The target was a pentapeptide repeat-containing protein from Oxynema.

Target sequence: MNKILGVTTTLLSSLCFAVDAGYAVNPNHLQQLLATNECRYCDLSGADLTGVDLREADLIGTNLRKAILDEADLTDANLTGADLQSASAIAANLFSAKLTNANLTAVNFHQAILVSTDLTGADLTGAILTEVTGLEEVR

Starting nanobody, numbered sequentially along its chain: EVQLVESGGGLVQAGGSLRLFCAASGFTVSDYVMAWLRQAPGKRREWVALIFSDGSTKYADSVKDRFTISRDNAKNTVSLQMNSLKPEDTAIYFCARNDLRGRPLWGQGTQVTVSS

Backbone model:
């Protein structure tokens, strides 16, 4: 089943919403991700990926600054070297995801699942890690 | 040097019980969040149980009230008591160490097969 089910299709059908927000997501890269589950070195900054199924997605080096990944399923996703600075990942599932060398500064991980997540070399400065599953909360 | 070795798997009938053990070397289990994960044939690996450094525990909904994770700090081991086993619990079970600073570590796994 492709990943552009009703939620994501509704967001795309609401093109005026994206234009009205004054901040254009790269529509080609978003479509590529939703259609193929692969978007290496893409520009997905500001993208609304709420609740999207991104399991095993290849997101190496992707720009996800200020993206909304709330409730997204990123199980086994490869986010090596990705830039998630100031992204929201509330209640996101990052089980077994690879975040090696990722920029995670100021990311909101409130209630995220971080079990078996590879955080080697990641920058978590300013990240919110309250109520996470799988790691001790950091203060 | 850092290793996790799982044991105690086997064949058991539905409704039965089994206890898994995880021996850790090269680090102290009580310094980390320790987990049991499992991978059923043709399925993704999933987490089933956690034990935190303070001794508190958390369970996946699918095993809650049937499985109990525990830790023996003197032996540097983590255990998983599995009761009321179902065929759906058939999987390779892995002991894992979670670490905020780095790469997760897990062992070779131990096979649990639950027959009907």
């Amino acid at each position: 089943m492709n990943k552009i089910l009703g939620v994501t299709t509704t967001l795309l059908s609401s093109l005026c919403f994206a234009v009205d927000a004054g901040y254009a997501v790269n529509p080609n890269h978003l479509q590529q991700l939703l259609a193929t589950n692969e978007c290496r070195y893409c520009d997905l900054s500001g993208a609304d990926l709420t609740g999207v199924d991104l399991r095993e997605a290849d997101l190496i080096g992707t720009n996800l600054r200020k993206a909304i990944l709330d409730e997204a399923d990123l199980t086994d996703a490869n986010l090596t070297g990705a830039d998630l600075q100031s992204a929201s990942a509330i209640a996101a599932n990052l089980f077994s995801a690879k975040l090696t060398n990722a920029n995670l500064t100021a990311v909101n991980f409130h209630q995220a699942i971080l079990v078996s997540t590879d955080l080697t070399g990641a920058d978590l400065t300013g990240a919110i890690l309250t109520e996470v599953t799988g790691l001790e909360e950091v203060r | 040097e850092v290793q996790l070795v799982e044991s105690g798997g086997g064949l058991v009938q539905a409704g039965g019980s089994l206890r898994l053990f995880c021996a850790a070397s090269g680090f102290t289990v009580s310094d980390y969040v320790m987990a049991w994960l499992r991978q059923a044939p043709g399925k993704r690996r999933e987490w089933v149980a956690l034990i935190f450094s303070d001794g508190s525990t958390k369970y996946a909904d699918s095993v809650k009230d049937r499985f109990t994770i525990s830790r023996d700090n003197a032996k540097n081991t983590v255990s998983l008591q599995m009761n009321s086993l179902k065929p759906e619990d058939t999987a390779i079970y892995f002991c894992a160490r979670n670490d905020l600073r780095g790469r997760p570590l897990w062992g070779q796994g131990t096979q649990v097969t639950v027959s009907s």

All structures and outcomes below were computed rather than measured, and real binding may differ.

## Step 1: position 100

Change: L to Y at position 100, in the binder's CDR3. Predicted effect on its hold on the target: looser. L100 had rested against the target's hydrophobic L124, L135 and V138. The variant could not be placed reliably, so a poor fit of the larger ring was only a possible explanation. The starting design was retained.

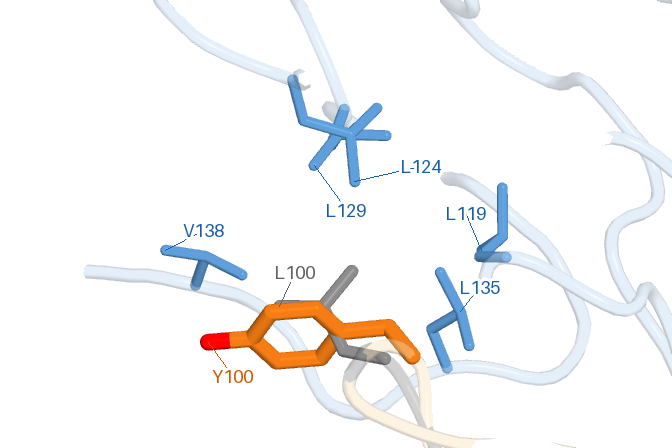
L to Y at binder position 100, with the old side chain in gray, the new one in orange and target residues, including L124, L135 and V138, in blue. Dashes in these pictures mark polar contacts in a single prediction; a bond that most other predictions lack is treated as absent in the text.

## Step 2: positions 33 and 52

The variant with V to I at position 33 (CDR1) and F to Y at position 52 (CDR2) was expected to bind more tightly than the starting design. I33 kept the valine's contacts with target G134, L135 and E136. Whereas F52 had leaned on target E136, Y52 hydrogen-bonded to the backbone of G134. The added hydroxyl plausibly helped, although the two effects were not separated. Both replacements were carried forward.

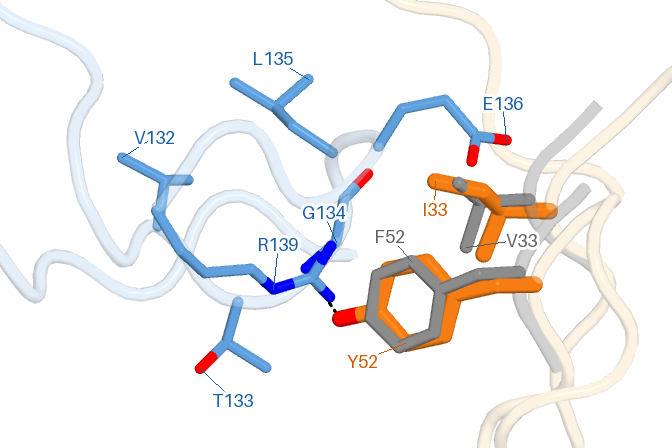
V to I at position 33 and F to Y at position 52, beside target G134, L135 and E136.

## Step 3: positions 52 and 54

After Y to K at position 52 and D to W at position 54, both in CDR2, predicted binding was far worse than that of the best design so far. The pair removed the tyrosine that bonded to target G134 and an aspartate that only grazed target E136. No dependable pose emerged to show what the new side chains did.

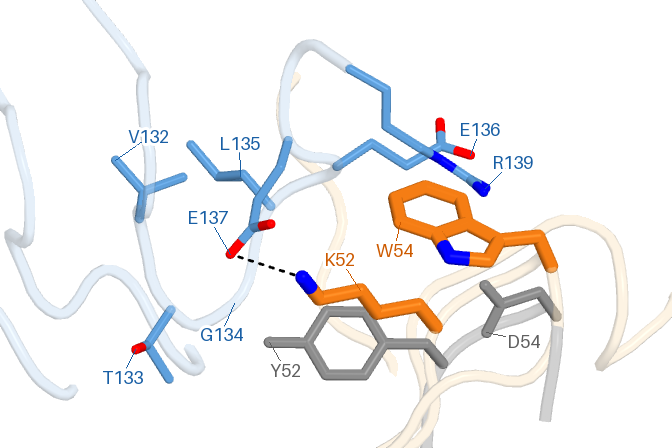
Y to K at position 52 and D to W at position 54, with target G134, E136 and E137.

## Step 4: positions 52, 54 and 100

Y to F at position 52, D to A at position 54 and L to R at position 100 vs. the best design so far: predicted weaker. Lacking the hydroxyl, F52 lost the bond to target G134 and only brushed L135, while A54 made no lasting contact. R100 traded leucine's packing against target L135 for glancing contacts with a mostly leucine patch and R139. That setting seemed ill suited to a positive charge, but no replacement was tested alone.

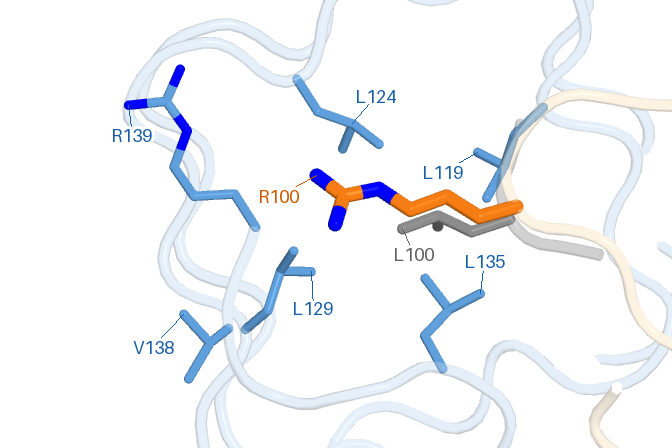
L to R at position 100, with target L119, L124, L129, L135 and R139.

## Step 5: position 104

Change: P to D at position 104, in CDR3. Modelled effect on the binder's hold: neither tighter nor looser. Proline had lain across target S116, T117 and D118, whereas aspartate contacted only S116, adding a hydrogen bond to it. Binder K58 gained a bond to the backbone of target V132, and binder R103 lost its backbone bond to target T120. Gains and losses apparently balanced, and P104 was kept.

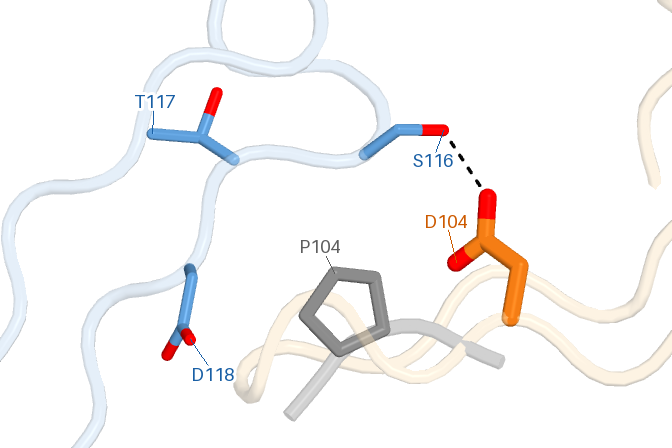
P to D at position 104, beside target S116, T117 and D118.

## Step 6: positions 52 and 100

The variant with Y to F at position 52 and L to G at position 100 was expected to bind far less tightly than the best design so far. It had no reliable bound arrangement. Losing both the hydroxyl bond to target G134 and the packing against target L135 was a likely cause, and glycine may also have made CDR3 more flexible.

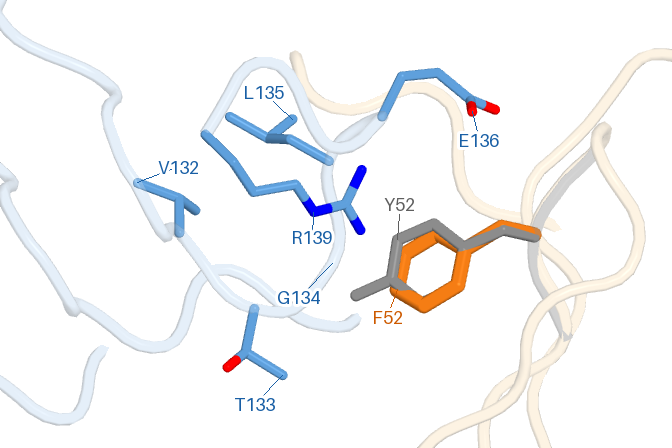
Y to F at position 52, with the variant laid onto the earlier design's pose near target G134, L135 and E136.

## Step 7: position 103

Computed binding after R to S at position 103, in CDR3, was on par with that of the best design so far. Serine preserved the backbone hydrogen bond to target T120 and added bonds to D118 and T120, without evident benefit. This suggested that the main chain mattered more here than the side chain. The replacement was not adopted.

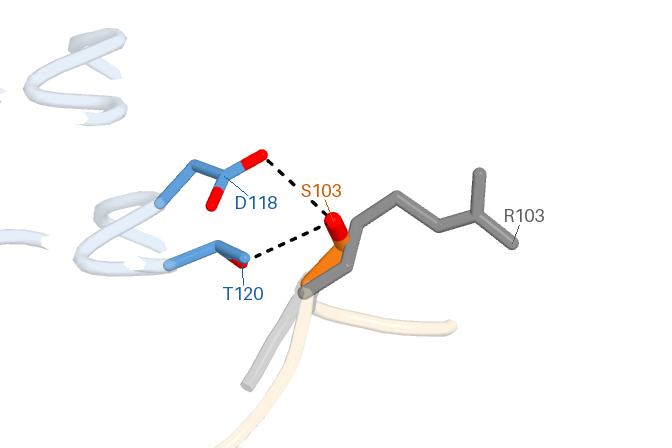
R to S at position 103, beside target D118 and T120.

## Step 8: position 52

Y to Q at position 52 vs. the best design so far: weaker in the prediction. Glutamine lost the bond to the backbone of target G134 and made only marginal contact with E136. Although it can donate hydrogen bonds, it probably lacked the reach and rigidity with which the tyrosine ring positioned its hydroxyl.

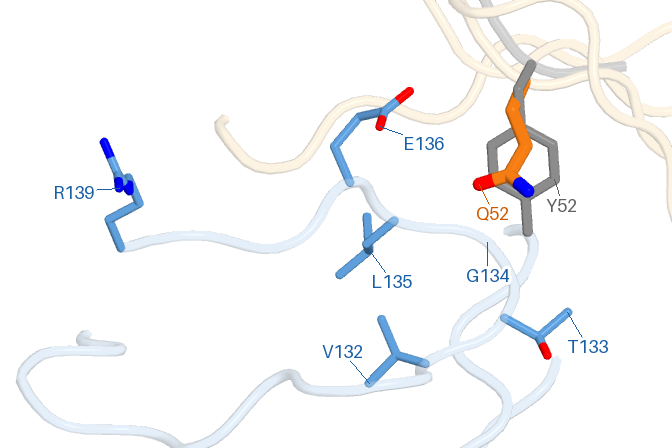
Y to Q at position 52, with target G134 and E136.

## Step 9: position 52

Change: Y to V at position 52. Predicted effect on the binder's hold: much looser. No trustworthy pose was obtained. Valine is short and has no polar group to take over the bond to target G134, so the result was consistent with a need for both length and a hydrogen-bond donor.

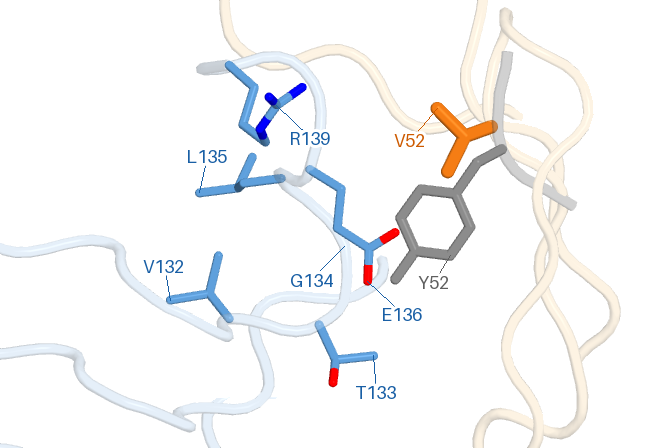
Y to V at position 52, with target T133, G134 and L135.

## Step 10: positions 52 and 102

The variant with Y to L at position 52 and G to I at position 102 (CDR3) was expected to bind less tightly than the best design so far. L52 gave up the bond to target G134 and merely skimmed E136. G102 had lightly touched target D118, L119 and T120, but I102 grazed only T120, and binder R103 lost its backbone bond to that residue. Either lost bond could have contributed.

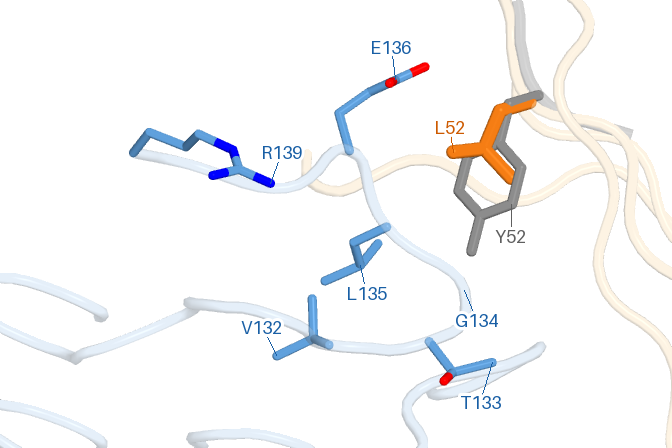
Y to L at position 52, near target G134 and E136.

## Step 11: position 98

Predicted binding after N to L at position 98, in CDR3, was far worse than that of the best design so far. The asparagine had bridged two stretches of target backbone through hydrogen bonds to S116 and G134. Leucine is similar in size but cannot form such bonds, which probably explained why the variant could not be positioned with confidence.

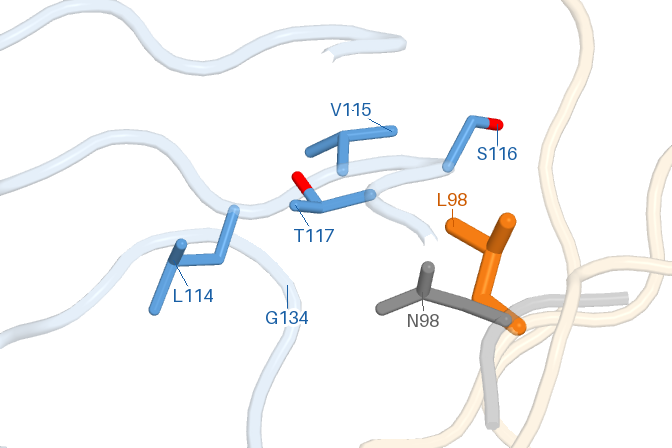
N to L at position 98, with the variant laid onto the earlier design's pose near target S116 and G134.

## Step 12: positions 50, 52 and 104

L to P at position 50, Y to F at position 52 and P to L at position 104 vs. the best design so far: predicted much weaker. L50, in CDR2, had sat against target V115 and T133, Y52 had bonded to target G134, and P104 had covered target S116 to D118. Proline may have distorted the strand at position 50, but the pose was uncertain and the loss could not be assigned to one replacement.

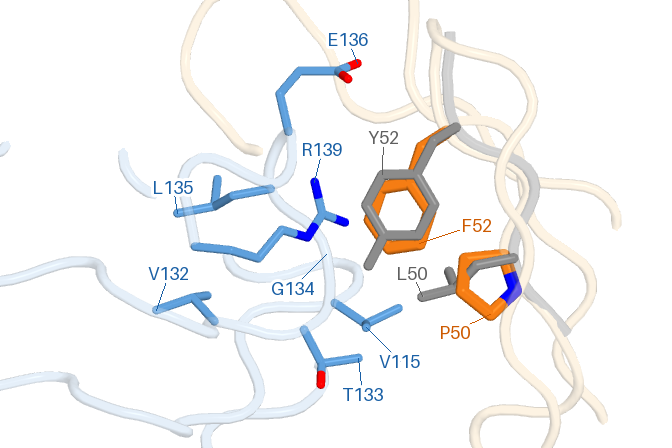
Y to F at position 52 and L to P at position 50, laid onto the earlier design's pose near target V115, T133 and G134.

## Step 13: position 100

Change: L to E at position 100. Computed effect on the binder's hold: tighter. Glutamate kept leucine's contact with target L135, extended the packing to E136 and hydrogen-bonded to that residue's backbone. These gains apparently outweighed the closeness of two negative side chains. The variant became the best design so far.

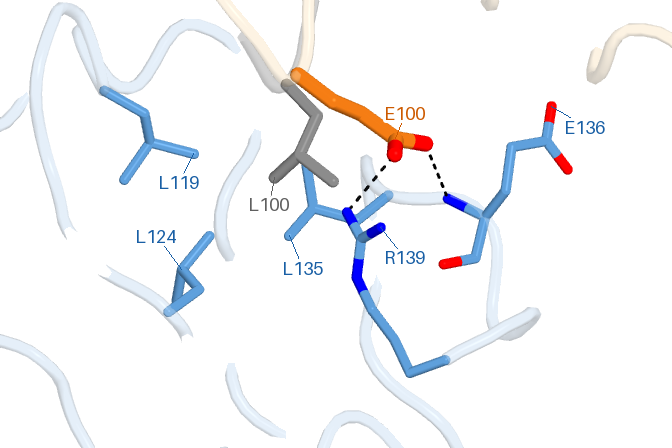
L to E at position 100, with target L135, E136 and R139.

## Step 14: position 104

The variant with P to H at position 104 was expected to bind less tightly than the best design so far. Histidine contacted target S116 and bonded to its backbone, but left T117 and D118. Binder R103 also lost its packing against target D118 and its backbone bond to T120. New contacts from binder Y52, N98 and R101 to target E136, S116 and T120, respectively, seemingly did not compensate. Proline was retained.

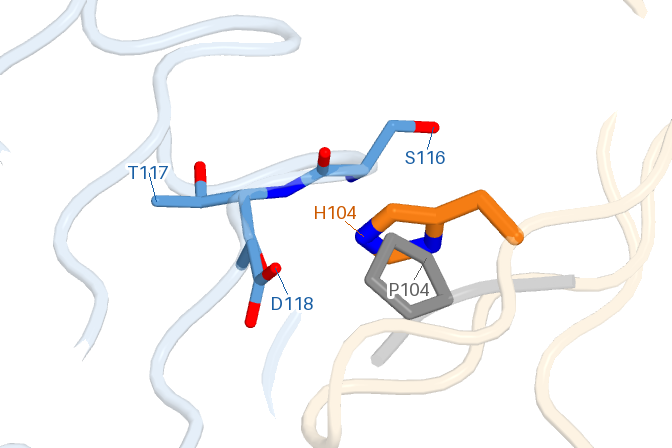
P to H at position 104, beside target S116, T117 and D118.

## Step 15: positions 53, 56 and 103

After S to T at position 53, S to R at position 56 and R to E at position 103, predicted binding was better than that of the best design so far. In CDR2, R56 formed a salt bridge with target E136 where serine had made no steady contact. T53 kept a hydrogen bond to E136 but lost the one from its own backbone. E103 retained the backbone bond to target T120 while exchanging packing against D118 for an unfavorable pairing of like charges, and binder I33 lost its packing against target G134. The salt bridge was a plausible but unisolated source of the gain. All three replacements were kept.

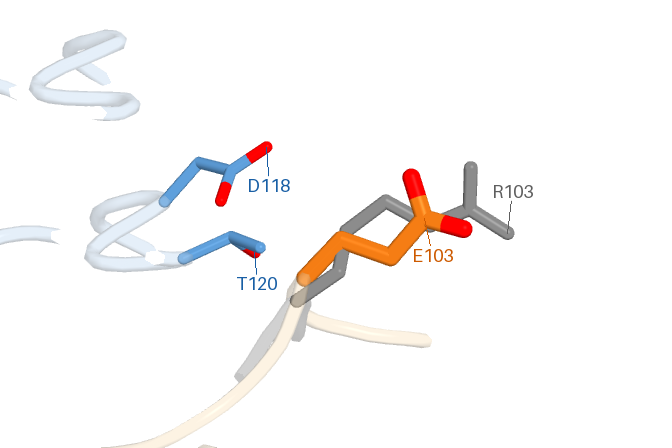
R to E at position 103, beside target D118 and T120.

## Final design and target preferences

The best design overall came from step 15 and carried I33, Y52, T53, R56, E100 and E103. It was predicted to bind far better than the starting nanobody, with moderate confidence in the modelled interface.

Final sequence: EVQLVESGGGLVQAGGSLRLFCAASGFTVSDYIMAWLRQAPGKRREWVALIYTDGRTKYADSVKDRFTISRDNAKNTVSLQMNSLKPEDTAIYFCARNDERGEPLWGQGTQVTVSS

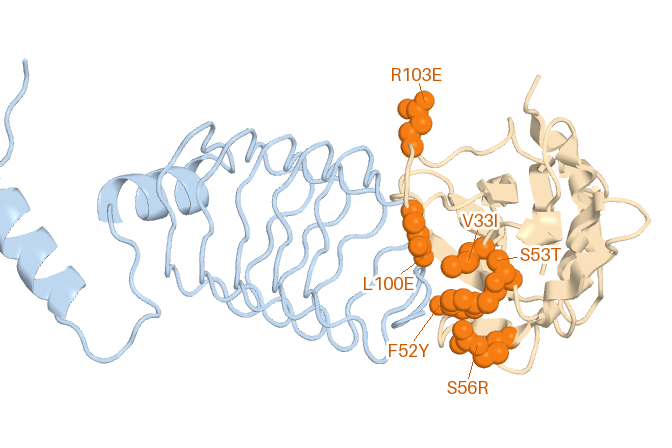
The whole final complex, with the target in pale blue, the binder in pale orange and side chains that differ from the start as orange spheres.

The predictions favored polar side chains that reached the target's backbone: binder Y52 to G134, N98 to S116 and G134, and E100 to E136. In the final design, E100 also formed a salt bridge with target R139, while binder T53 and R56 offered target E136 a hydrogen bond and a positive charge.

Nonpolar packing surrounded these bonds, with binder I33 against target L135 and E136, L50 against V115 and T133, and P104 across S116 to D118. Binder framework residues L37, R45 and W47 met target F95, and binder R44 paired with target E56, although none of these four was varied. Position 103 was tolerant, keeping its backbone bond to target T120 as arginine, serine or glutamate.

The predictions disfavored glutamine or valine at binder position 52, and every combination that removed its tyrosine. They also argued against leucine at position 98, tyrosine at 100 and histidine at 104, where aspartate was tolerated. Overall, they favored well-placed hydrogen-bonding groups over added bulk or hydrophobicity alone.